Scientist: The target is a DUF2487 family protein from Thermoactinomycetaceae, with this sequence: MRLSSLDQEDWIRWAPYVDTLLLPLYRVRITGKQPDLEEARRVREVAARVERELTGRLLLLPAIPYAAADPGSLLRYVESVAEEVKGDFHHFFLLAPEAYRTWLEPGIDGEGEWLFLPGETDSEPEEQATKISDEIVTRWNENSEE

The starting design is a 72-residue minibinder: MSEKARELIALLLKAAEEGPDPSDLRAARKLIKEIGAEEARREVMEYARENGLDEEEIRIIFNIALYGPLRQ

Where does it sit?

Colleague: Its fourth helix lies across the target's aromatic W14 and Y17 and the stretch from E53 to R57, reaching V137 and W140. Every structure and binding effect here comes from computation, not experiment. Each design is made from, and compared with, the best so far, the incumbent.

Scientist: Take binder mutations E56D, Y67L and P69K. In helix 4, E56 grazes target T55, while Y67 rests against target L54, V137 and W140. Loop residue P69 leans on target R57. Are these likely to harm binding?

Colleague: No, they are predicted to be neutral, so the starting design stays. D56 has no steady contact, and K69 only brushes target D19, R57 and H90. L67 loses V137 but keeps L54, W140 and a backbone hydrogen bond to R57, so leucine may supply enough hydrophobic bulk.

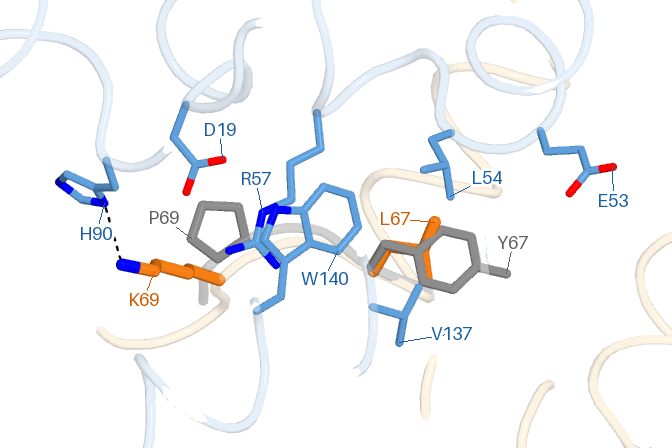
Y67L and P69K near target L54, R57, V137 and W140, with old side chains gray, new ones orange and target residues blue. Dashes in these pictures mark polar contacts in a single prediction; the text follows the consensus of the predictions, so the two can differ.

Scientist: Binder R41, in helix 3, grazes target E53, E56 grazes target T55, and loop residue R71 has no lasting contact. Do R41Y, E56L and R71K improve complementarity?

Colleague: No, predicted binding worsens. None of the new side chains holds a target contact, and so little is lost that the contacts don't explain the decline.

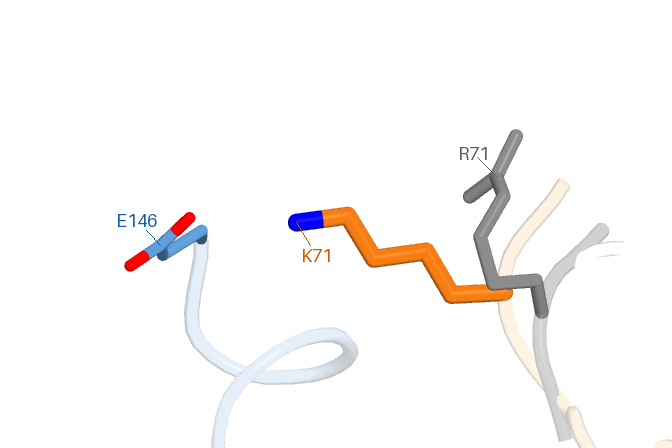
R71K with target E146.

Scientist: P69K again replaces the proline against target R57, now with R71P at a position lacking steady contact. Where does this design land?

Colleague: On par with the incumbent in the predictions, so it isn't kept. K69 sits near the similarly charged R57. Binder I60 gains target G56, while binder E56 nears the like charge of target E51. Packing and repulsion may cancel.

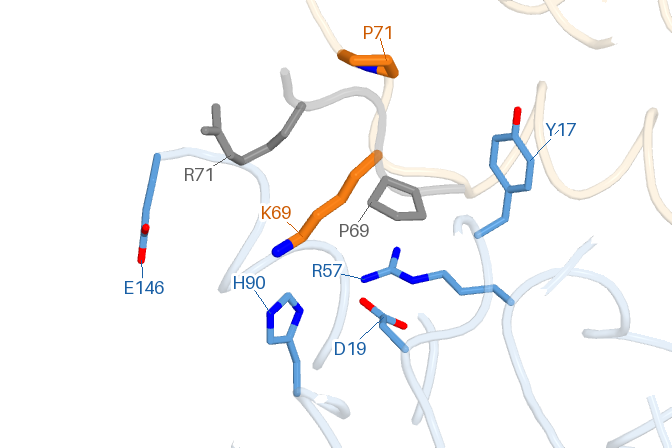
P69K and R71P with target D19, R57, H90 and E146.

Scientist: Now pair P69K with E38R, at a helix 3 position with no stable target contact. Is binding impaired?

Colleague: Not at all; predicted binding is enhanced, and this becomes the incumbent. K69 remains near target R57 but forms a salt bridge with target D19 and a hydrogen bond to H90. The shifts at binder E56 and I60 recur. R38 has no steady partner, though its charge may suit this acidic target. Since earlier designs with P69K only tie, the lysine can't take sole credit.

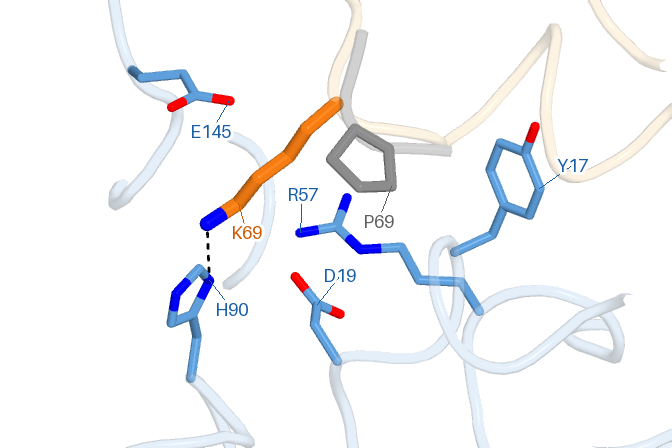
P69K with target D19, R57 and H90.

Scientist: Binder I64, in helix 4, nestles among target W14, Y17 and G56, and binder E56 lies near target E51. Is complex formation favoured or disfavoured by E56N with I64W?

Colleague: Strongly disfavoured in the model, which finds no reliable arrangement for the complex. Tryptophan may be too bulky for that space, though the two mutations aren't separated.

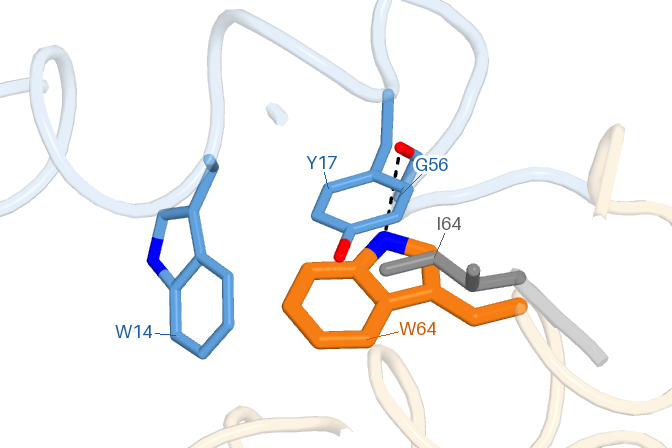
I64W with target W14, Y17 and G56.

Scientist: A helical turn away, binder I60 touches target W14, T55 and G56. Does I60T leave binding unchanged?

Colleague: No, predicted binding goes down. T60 retains only W14. In this incumbent, the smaller, more polar side chain probably covers too little of the target's loop.

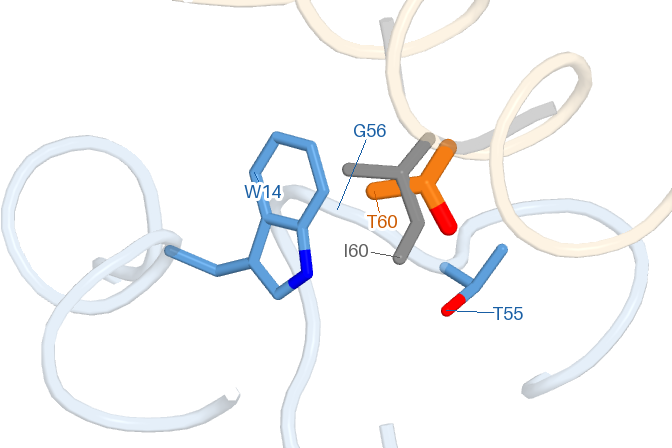
I60T with target W14, T55 and G56.

Scientist: Binder E57, in helix 4, makes a salt bridge with target R13. Is E57D, together with I64Y at the position facing target W14, Y17 and G56, likely to be harmful?

Colleague: Yes, it is predicted to be very harmful, and no trustworthy pose emerges. A second aromatic replacement for I64 suggests crowding, although the shorter aspartate might also struggle to reach R13.

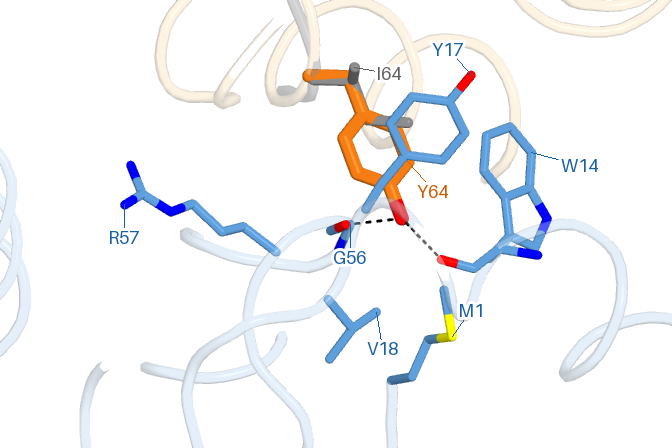
I64Y with target W14, Y17, G56 and R57.

Scientist: Does R41I alone, replacing the arginine that skims target E53, improve complementarity?

Colleague: No, computed binding is about unchanged, and the incumbent stays. I41 makes no lasting contact, which suggests the arginine's glancing touch contributes little.

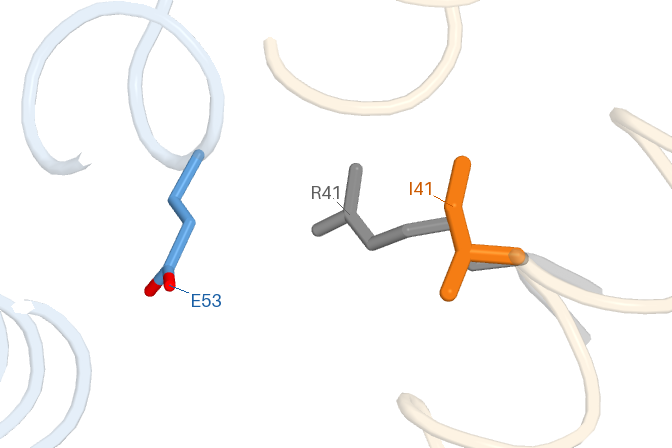
R41I with target E53.

Scientist: I64Q changes only the isoleucine against target W14, Y17 and G56. Where does that design land?

Colleague: Far below the incumbent in predicted binding. Q64 touches the same residues and even adds a hydrogen bond to the backbone of G56, while binder K69 loses its salt bridge to target D19. Burying a polar amide beside aromatic rings probably costs more than the hydrogen bond repays.

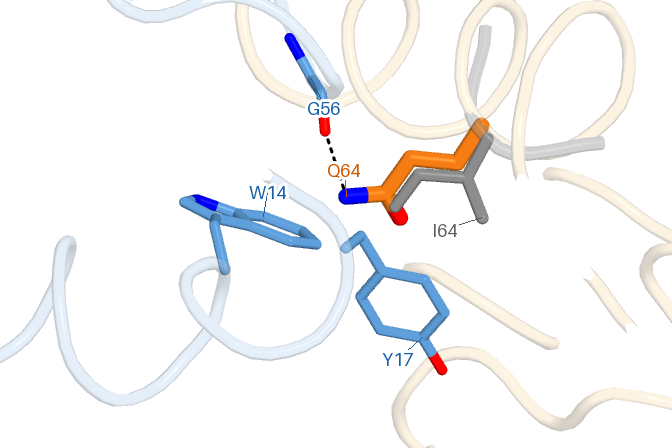
I64Q with target W14, Y17 and G56.

Scientist: Binder G68, in the loop after helix 4, only brushes target R57. Is binding impaired by G68A?

Colleague: No, it is predicted to be enhanced, and G68A is carried forward. A68 settles against target Y17, as does binder L25 from helix 2. The added methyl group plausibly fills a gap beside the ring. The gain comes despite binder I60 losing target G56 and binder K69 losing its bridge to target D19, so that bridge seems dispensable.

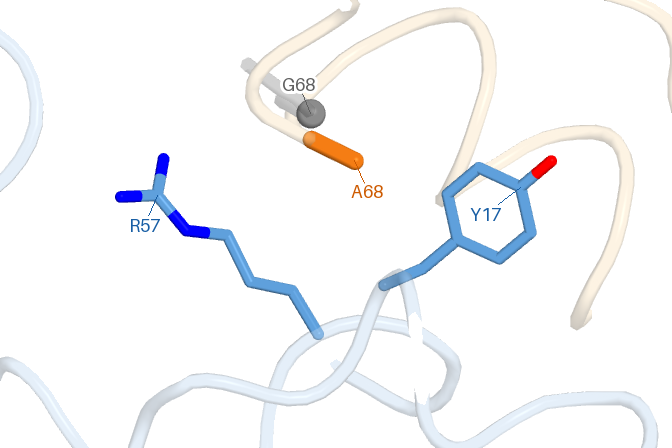
G68A with target Y17 and R57.

Scientist: Binder A16, in helix 1, hydrogen-bonds through its backbone to target R13. In helix 4, R59 lies against target T55 and the like-charged R52, and I60 against target W14 and T55. Do A16I, R59Y and I60E favour or disfavour the complex?

Colleague: The prediction disfavours it heavily. I16 keeps the backbone bond, Y59 adds one to the backbone of R52, and binder E56 gains a salt bridge with R52. But E60 leaves W14 and hardly reaches T55. A charge at this hydrophobic position is a plausible cause, though it isn't isolated.

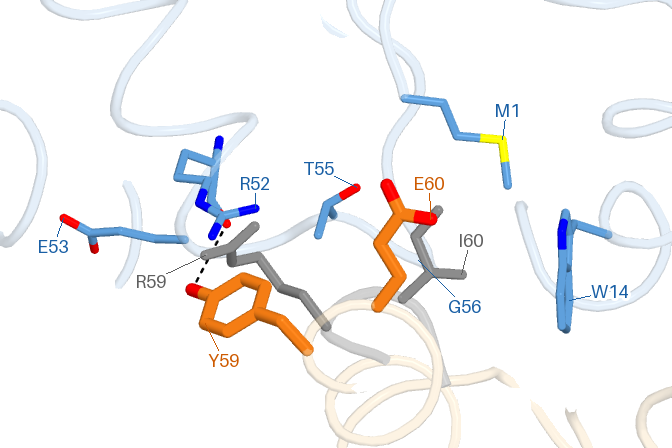
R59Y and I60E with target W14, R52 and T55.

Scientist: Binder A15, in helix 1, skims target R13, loop residue P20 rests on target W14 and Y17, and R41 grazes target E53. Do A15S, P20L and R41K leave binding unchanged?

Colleague: No, predicted binding goes up, and all three join the incumbent. S15 still only skims R13, L20 contacts both aromatics, and K41 forms a salt bridge with E53. The bridge, a better fit from leucine, or both could account for the gain.

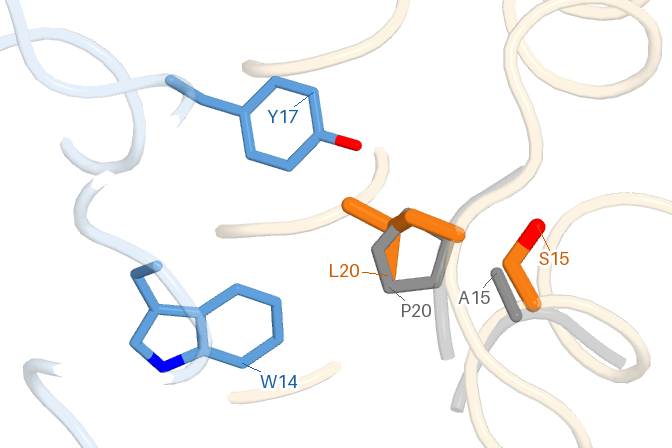
P20L and A15S with target W14 and Y17.

Scientist: Binder N63, in helix 4, hydrogen-bonds to the target backbone at E53 and T55. Is N63Y likely to be harmful alongside S15E, beside target R13, and L20V, against target W14 and Y17?

Colleague: Yes, the expected loss is large. Y63 touches E53 and T55 without those hydrogen bonds, V20 keeps only Y17, and E15 has no steady partner. Binder A16, L25 and E57 also lose their links to target R13, Y17 and W14, respectively. Asparagine's small amide may suit that backbone better than a ring, but the damage is widespread.

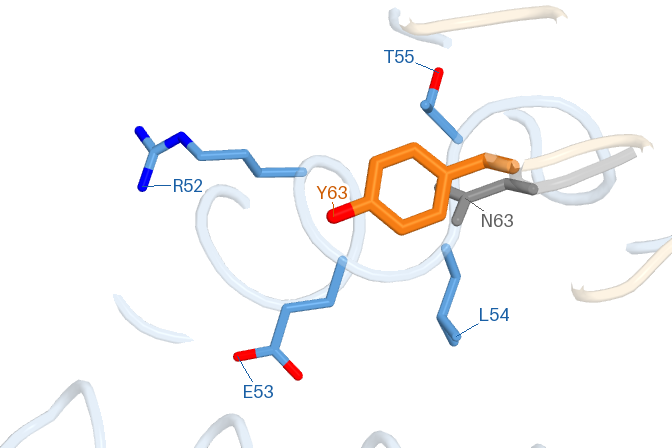
N63Y with target R52, E53, L54 and T55.

Scientist: Binder R59 contacts target R52 and T55, N63 holds the target backbone, and K69 bonds to target H90 near R57. Do R59K, N63F and K69I improve complementarity?

Colleague: No, modelled binding worsens sharply. K59 keeps T55 and bonds to the backbone of R52, I69 trades H90 for packing against R57, and F63 merely rests on target E53. Binder A16 again loses target R13. Both designs with a ring at 63 forfeit asparagine's hydrogen bonds, which implicates that loss without proving it.

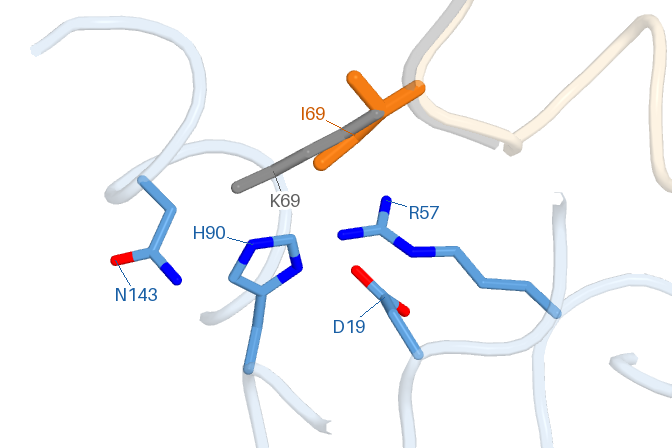
K69I with target D19, R57, H90 and N143.

Scientist: Binder K41 pairs with target E53, R59 lies along target R52 and T55, and Y67 covers target L54, V137 and W140. Where does a design with K41E, R59E and Y67A land?

Colleague: Far below the incumbent in the predictions, with no dependable pose to inspect. Alanine would presumably leave the hydrophobic patch uncovered, and E41 could repel E53, but their shares can't be separated from that of R59E.

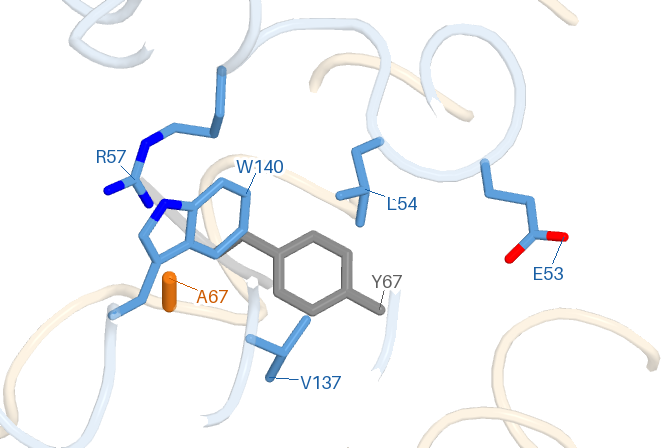
Y67A with target L54, R57, V137 and W140.

Scientist: In the present incumbent, binder I60 touches target W14 and T55. Is binding impaired by I60T here?

Colleague: No, predicted binding is preserved, though the incumbent stays. T60 again keeps only W14, while binder K41 gains a hydrogen bond to the backbone of target E53. The same mutation hurts in the earlier setting, so the mutations adopted since may reduce reliance on I60.

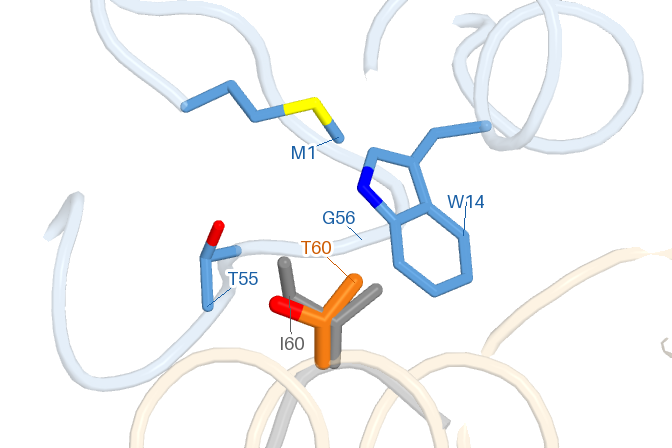
I60T with target M1, W14, T55 and G56.

Scientist: Consider L25Q, R59M and Y67R. Binder L25 touches target Y17, R59 meets target R52 and T55, and Y67 covers the patch around target W140. Is complex formation favoured or disfavoured?

Colleague: Strongly disfavoured, according to the model, and the binder shifts. R67 abandons the patch and lies against the like-charged target R57, Q25 loses Y17, and M59 keeps only T55. Binder A16, I64 and A68 lose contacts too. New polar links, including binder R29 to target N141 and binder R38 to target D134, apparently can't replace the hydrophobic packing.

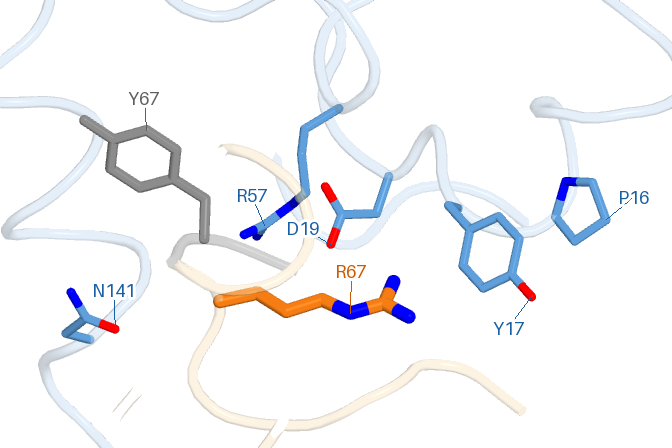
Y67R with target Y17, D19, R57 and N141, the old binder laid onto the new pose.

Scientist: Binder L20 contacts target W14 and Y17, R59 contacts target R52 and T55, and I60 contacts target W14 and T55. Do L20W, R59T and I60M leave binding unchanged?

Colleague: No, computed binding goes down. M60 additionally reaches target M1 and G56, but W20 only grazes Y17 and T59 only grazes T55. Binder L25 and A68 come off Y17, and binder E57 off W14. Tryptophan's bulk may disturb the packing around those rings, although the other mutations could contribute.

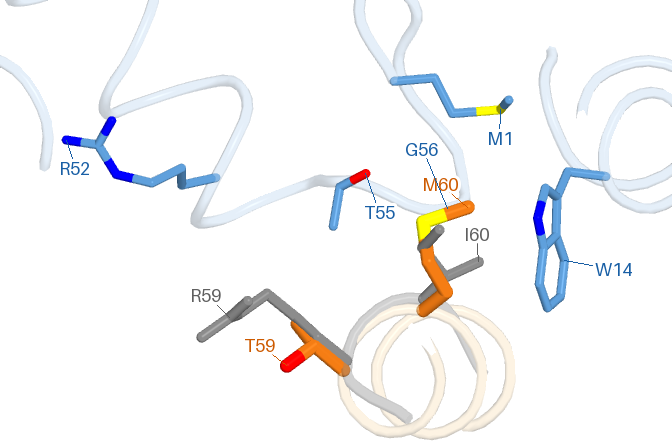
I60M and R59T with target M1, W14, R52, T55 and G56.

Scientist: Which design is best overall?

Colleague: The one carrying A15S, P20L, E38R, R41K, G68A and P69K. It has a confidently modelled interface and is predicted to bind far better than the start. Its sequence is: MSEKARELIALLLKSAEEGLDPSDLRAARKLIKEIGAREAKREVMEYARENGLDEEEIRIIFNIALYAKLRQ

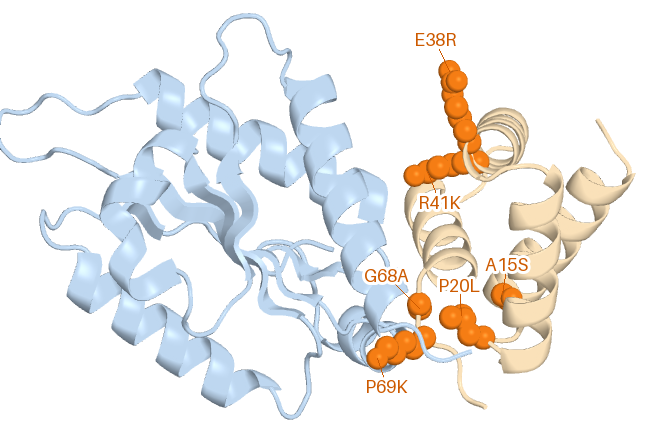
The whole final complex, with the target pale blue, the binder pale orange and side chains that differ from the start as orange spheres.

Scientist: What does this target want from a binder?

Colleague: The predictions favour modestly sized hydrophobic side chains around target W14 and Y17. The clearest evidence is for isoleucine at binder position 64 and alanine at 68, with binder L20, L25, I60 and I61 completing the cover. Position 67 appears to need a substantial hydrophobic group against target L54 and W140, either tyrosine or possibly leucine.

Among polar contacts, the favoured design keeps binder N63 bonded to the target backbone at E53 and T55. It also pairs binder E57 and the A16 backbone with target R13, binder K41 with target E53, and binder K69 with target H90, though their individual worth isn't established.

The predictions argue most directly against glutamine at binder position 64. Designs with several mutations also warn against aromatic rings at 63 or 64, tryptophan at 20, glutamate at 60, and alanine or arginine at 67. Threonine at 60 is tolerated in only one setting. Above all, they discourage trading hydrophobic cover for an extra hydrogen bond or salt bridge.